Biochemist: The target is an HI0074 family nucleotidyltransferase substrate binding protein from Eubacteriales: MKKYENFCKALGNLKIGTQLEPPYTIVEQTGIVGLFEICFEQSWKLMKELLELHGRHEASSGSPRQIIKIAFQSGMITDEDAWLELLEVRNLLAHTYSDEQTLDSIRKIKADFVSVFEKLKNEIDDNWLL

The starting binder is a nanobody, numbered sequentially along its chain: QVQLQESGGGLVQAGGSLRLSCTYSGQLFGSGYMGWFRQAPGKERETVATIKRHNGRTQYADAVKGRFTISRDNAKDTVYLEMNSLKPEDTAVYYCASLRNVGGELIPLNWGQGTQVTVSS

The predicted pose of the binder on its target:
Amino acid sequence: MKKYENFCKALGNLKIGTQLEPPYTIVEQTGIVGLFEICFEQSWKLMKELLELHGRHEASSGSPRQIIKIAFQSGMITDEDAWLELLEVRNLLAHTYSDEQTLDSIRKIKADFVSVFEKLKNEIDDNWLL
Amino acid sequence: QVQLQESGGGLVQAGGSLRLSCTYSGQLFGSGYMGWFRQAPGKERETVATIKRHNGRTQYADAVKGRFTISRDNAKDTVYLEMNSLKPEDTAVYYCASLRNVGGELIPLNWGQGTQVTVSS
């Protein structure tokens, strides 16, 4: 499945980027943020496609927030609040913000969000590939 | 609406062989595995064998290892249980199920109606 392969590649790249340690250069900060944004976009689009393939036709017109809700209701994800936080941080990072907000987001990516993506990868590999 | 239908049960002498089939229709929503279970009279239903749908990886109960083989044909939406060297203690109703891995545990989501296997001495 191409979208699954794309998600796995994006997650792999993000994991490499999160091996960097502070203090970060501006290029490193931009790189980690960009890799997170790509990984998030690939993750919710993958969930959307899998939900559609598994007969959840309401996913076909869903926003990222709606896809997260349907995925939680379907058991594809188990922590809806973590995924809503992922979306919130992605939306924050789509605008120009303080260095403090950016560094705080990177801490969350490294400490929490990579693990959330890894849990999704394992769930899809186990139960959702056709 | 998911439907699972078993076939291939019957009466066989000890040492004999049977092949069970389970054909499924509809969407196997979030079910990464298929399995065969059995229930002897007065006993709890127990796992016999499981198979991962995507890659064919299998697991077996100790009591059937080396005698039973689970396989799948995704093109035909069918799972098989080949039972060899049958013993009277294999006598049971055999059920097909779709399974989901939840936290490392395979949870049955859909069941077939069952097919009787009777092994005479």

Structural biologist: All structures and binding outcomes here are predictions from modeled complexes, not measurements.

Biochemist: Does Asn101Lys leave the binder's affinity intact?

Structural biologist: Predicted affinity actually rises sharply. In CDR3, Lys101 keeps the asparagine's contact with target Asp126 and its backbone hydrogen bond to target Asn127. Its positive charge adds a salt bridge to Asp126, which probably explains the gain. This variant becomes the template for further mutations.

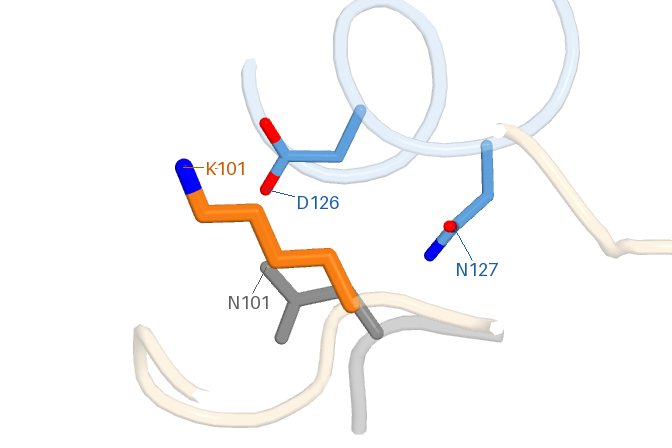
Asn101Lys, with the old side chain gray, the new one orange, and target Asp126 and Asn127 blue. Each close-up shows one of several predicted models, with close polar atoms joined by dashes; some don't hold up in repeat predictions, and the text doesn't count them.

Biochemist: Does Phe29Asn make it bind better?

Structural biologist: No, predicted binding stays about the same. This CDR1 phenylalanine lies against target His54, Arg56, Ser74 and Trp128, while asparagine reaches only His54. The ring's broad contact seems dispensable. The template stays.

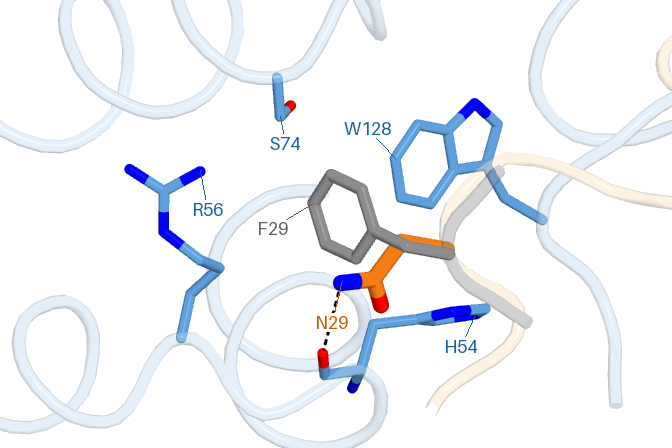
Phe29Asn beside target His54, Arg56, Ser74 and Trp128.

Biochemist: What does Gln27His do to affinity?

Structural biologist: Nothing meaningful in the prediction. In CDR1, histidine keeps glutamine's contact with target His54 and also meets Gly55, apparently too small an addition to matter. The template keeps Gln27.

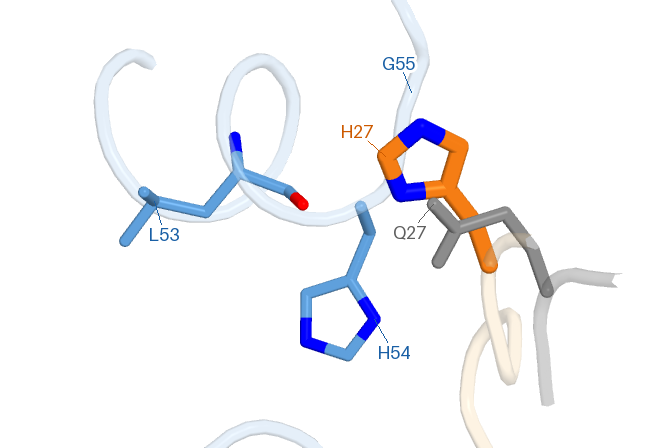
Gln27His beside target Leu53, His54 and Gly55.

Biochemist: How does Lys52Phe compare with the template?

Structural biologist: It falls far short in predicted affinity. In CDR2, Lys52 forms a salt bridge with target Asp125 and hydrogen bonds to its backbone. Phenylalanine's ring can do neither, which may be why the variant cannot be placed reliably.

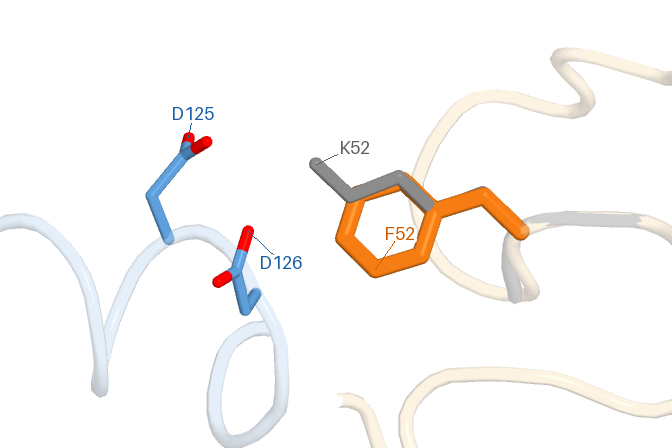
Lys52Phe laid onto the template's pose, with target Asp125 and Asp126.

Biochemist: Say whether Phe29Ile/Ser31Val hurts or helps.

Structural biologist: It helps predicted binding greatly and becomes the template. Binder Ile29 retains only target Trp128 of the ring's partners, while Val31, like serine, just grazes target Asn127. The backbones of binder Leu28 and Gly30 gain hydrogen bonds to target His54, and binder Gln27 reaches target Gly55, although binder Lys52 loses its salt bridge. CDR1 may settle better, but neither mutation can be credited alone.

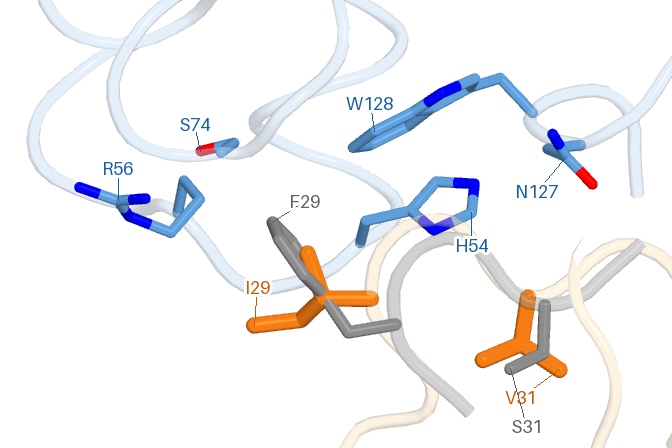
Phe29Ile/Ser31Val with target His54, Arg56, Ser74, Asn127 and Trp128.

Biochemist: Does Leu28Met/Gly32Arg leave affinity intact?

Structural biologist: No, predicted affinity drops steeply. In the template's CDR1, Leu28 bonds through its backbone to target His54, and Gly32 skims target Asp126 and Asn127. The variant has no dependable placement. Arginine may be too bulky there, but the two effects are not separated.

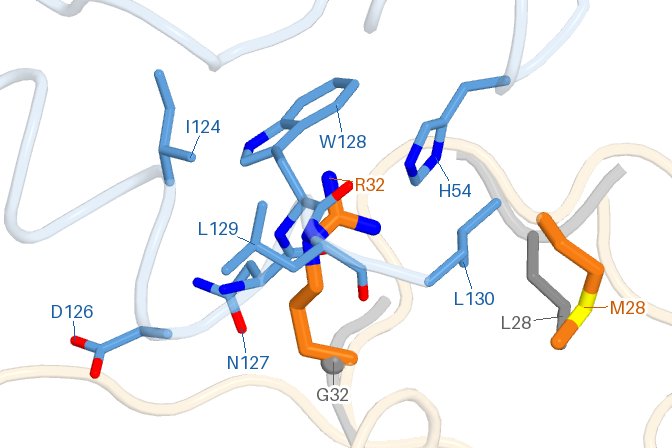
Leu28Met/Gly32Arg laid onto the template's pose, near target His54, Asp126, Asn127 and Trp128.

Biochemist: Does Arg53Ser/Arg100Leu improve binding?

Structural biologist: No, it is predicted to bind far worse, with an uncertain orientation. Binder Arg100 pairs with target Glu123 and rests against Asn127, and leucine cannot supply that charge. Binder Arg53, in CDR2, only brushes target Leu130, but either mutation could be responsible.

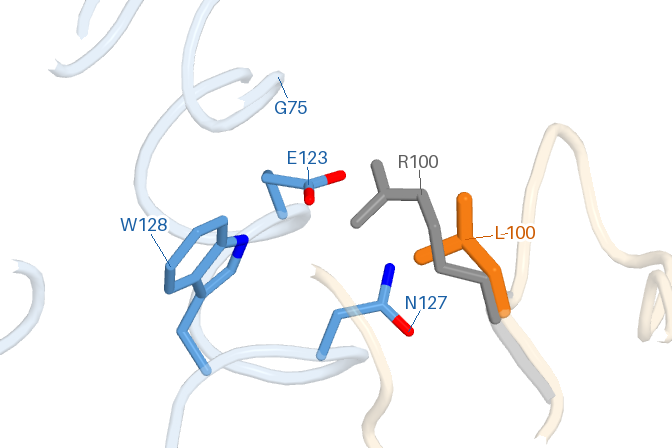
Arg100Leu laid onto the template's pose, with target Gly75, Glu123, Asn127 and Trp128.

Biochemist: What does Ile29Met do to affinity?

Structural biologist: Predicted affinity holds steady, so the template keeps Ile29. The longer methionine reaches target His54 and Arg56 as well as Trp128. Binder Val31 gains a backbone bond to target Asn127, and binder Lys52 recovers its salt bridge. However, binder Leu28 and Gly30 lose their bonds to target His54, so the changes may cancel.

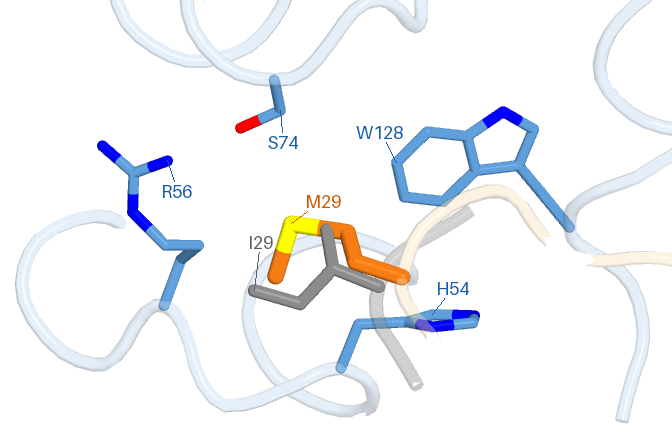
Ile29Met beside target His54, Arg56, Ser74 and Trp128.

Biochemist: How does Gly32Asp compare with the template?

Structural biologist: Its computed affinity is far lower, and no convincing complex emerges. Where glycine scarcely meets target Asp126 and Asn127, aspartate adds bulk and negative charge near an acidic stretch. Crowding or repulsion could contribute.

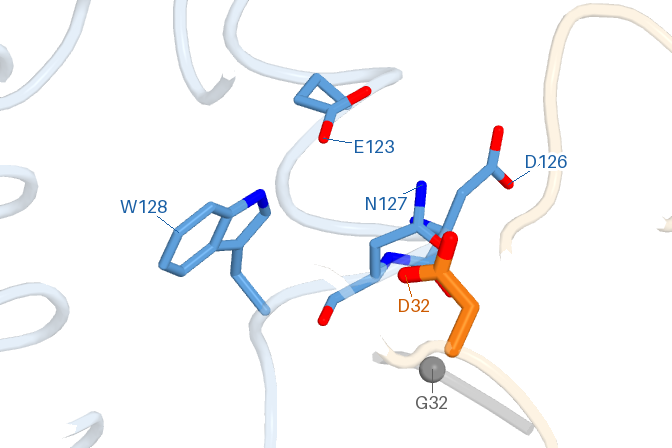
Gly32Asp laid onto the template's pose, with target Glu123, Asp126, Asn127 and Trp128.

Biochemist: Say whether Gly30Arg hurts or helps.

Structural biologist: Neither, by prediction. Glycine's backbone bond to target His54 gives way to arginine contacts with target Gly75, Asn127 and Trp128, a hydrogen bond to the Gly75 backbone, and a salt bridge with Glu123. Binder Arg100 loses its own bridge to that glutamate, so one arginine seems to replace the other. The template stays.

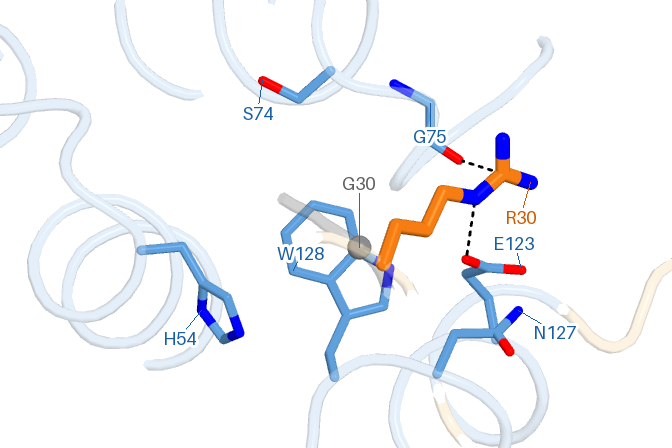
Gly30Arg with target His54, Gly75, Glu123, Asn127 and Trp128.

Biochemist: Does Gln27Tyr/Leu28Lys leave affinity intact?

Structural biologist: No, modeled affinity falls sharply. Binder Gln27 lies against target His54 and Gly55, and binder Leu28 bonds to that histidine through its backbone. Both replacements hardly reach it. Loosening this edge plausibly outweighs the salt bridge that binder Lys52 regains, though each mutation's share is unknown.

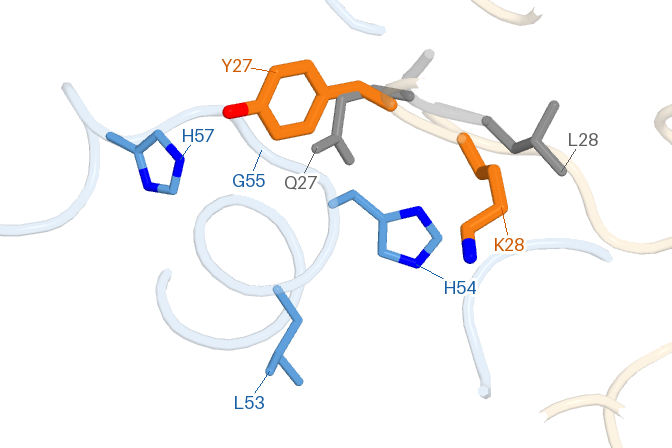
Gln27Tyr/Leu28Lys beside target Leu53, His54, Gly55 and His57.

Biochemist: Does Gly30Arg/Arg53Ser make it bind better?

Structural biologist: No, predicted binding is far worse. Binder Arg30 again takes target Glu123 from binder Arg100, which now also loses contact with target Asn127. Since Gly30Arg alone is neutral, this trial implicates Arg53Ser, at least in this pairing. Its direct contacts do not explain why: serine, like arginine, only grazes target Leu130.

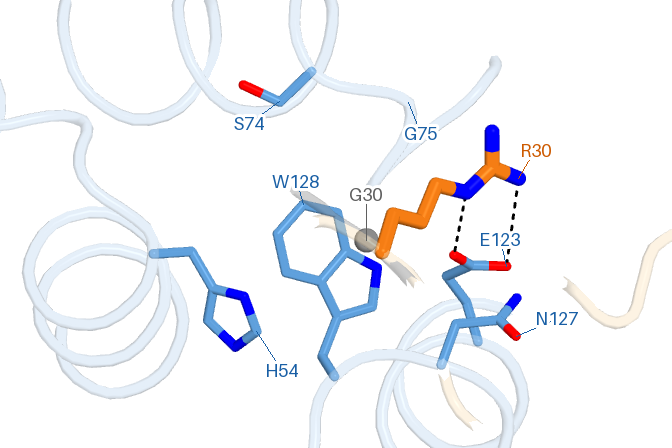
Gly30Arg in the double variant, with target Gly75, Glu123, Asn127 and Trp128.

Biochemist: What does Gly32Ile do to affinity?

Structural biologist: It greatly lowers predicted affinity. Glycine's light touch on target Asp126 and Asn127 gives way to no reliable docking. Positive, negative and hydrophobic replacements all accompany large losses, suggesting a need for glycine's small size or backbone flexibility, regardless of charge.

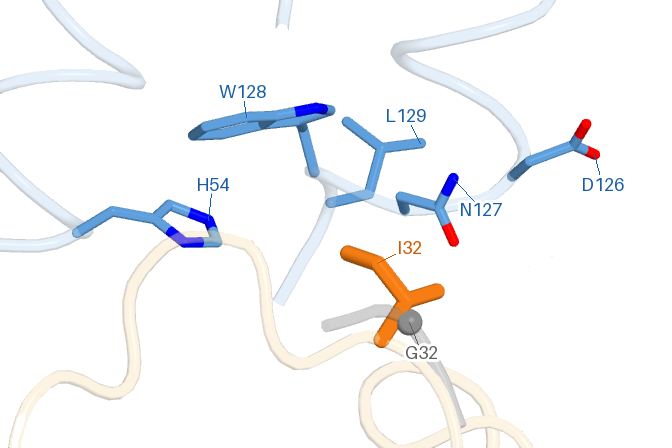
Gly32Ile laid onto the template's pose, near target Asp126, Asn127, Trp128 and Leu129.

Biochemist: How does Tyr33Met compare with the template?

Structural biologist: It falls short in predicted affinity. This CDR1 tyrosine brushes target Asp126 and Asn127, while methionine makes no consistent contact, although binder Lys52 gains a bond to the target's Asp126 backbone. These contacts explain little; the ring might support the binder's loops.

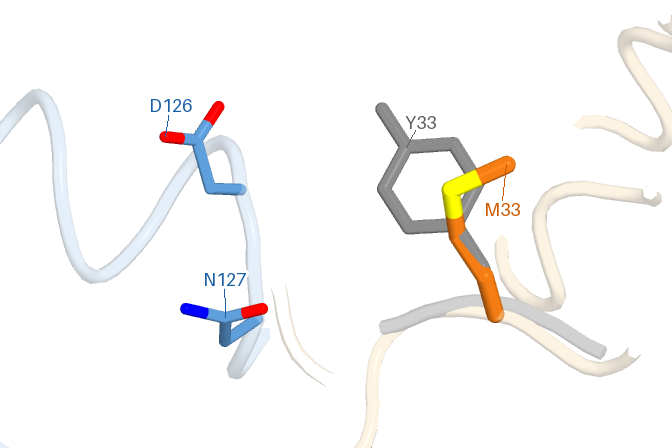
Tyr33Met beside target Asp126 and Asn127.

Biochemist: Say whether Tyr33His/His54Leu in the binder hurts or helps.

Structural biologist: It hurts predicted binding. Binder His33 keeps only a faint contact with target Asp126. In CDR2, Leu54 still rests against target Leu129 and Leu130 but cannot make histidine's hydrogen bond to the Leu130 backbone. Either mutation could contribute, and a new backbone bond between binder Gly32 and target Asn127 apparently does not compensate.

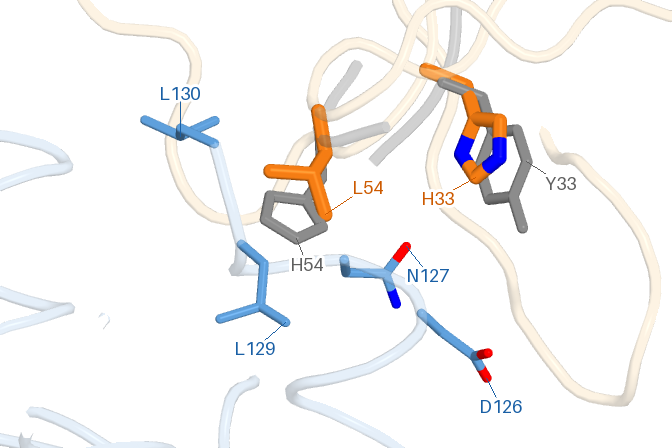
Tyr33His/His54Leu with target Asp126, Asn127, Leu129 and Leu130.

Biochemist: Which design is best overall?

Structural biologist: Phe29Ile/Ser31Val/Asn101Lys, predicted to bind far better than the start, with moderate confidence in its interface: QVQLQESGGGLVQAGGSLRLSCTYSGQLIGVGYMGWFRQAPGKERETVATIKRHNGRTQYADAVKGRFTISRDNAKDTVYLEMNSLKPEDTAVYYCASLRKVGGELIPLNWGQGTQVTVSS

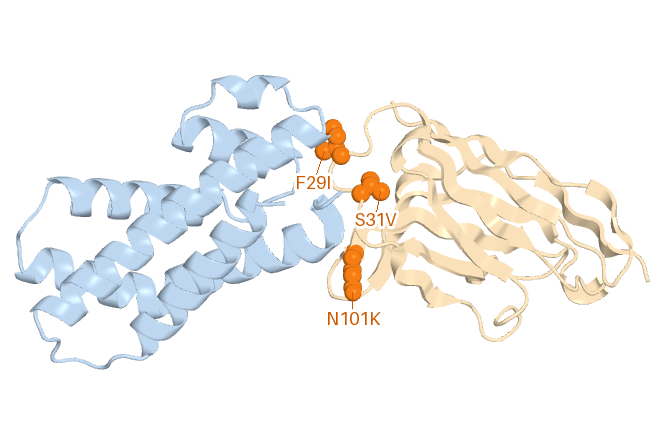
The final complex, with the target pale blue, the binder pale orange, and side chains that differ from the start as orange spheres.

Biochemist: What does this target want from a binder?

Structural biologist: The predictions favor positive, hydrogen-bonding side chains along its acidic C-terminal stretch: binder Lys52 at target Asp125, Arg100 at target Glu123, and Lys101 at target Asp126 and Asn127, although individual salt bridges come and go. At target Leu129 and Leu130, binder His54 offers both packing and a hydrogen bond.

In CDR1, they favor Gln27 and Leu28 against target His54, the Ile29 and Val31 pair, glycine at 32 and tyrosine at 33. Binder positions 29 and 30 tolerate some variety, and 27 accepts histidine.

They argue against a side chain at binder position 32, phenylalanine at 52, and combinations that remove Arg53. Extra contacts that displace existing ones bring no predicted gain, and a residue that hardly touches the target can still be costly to change.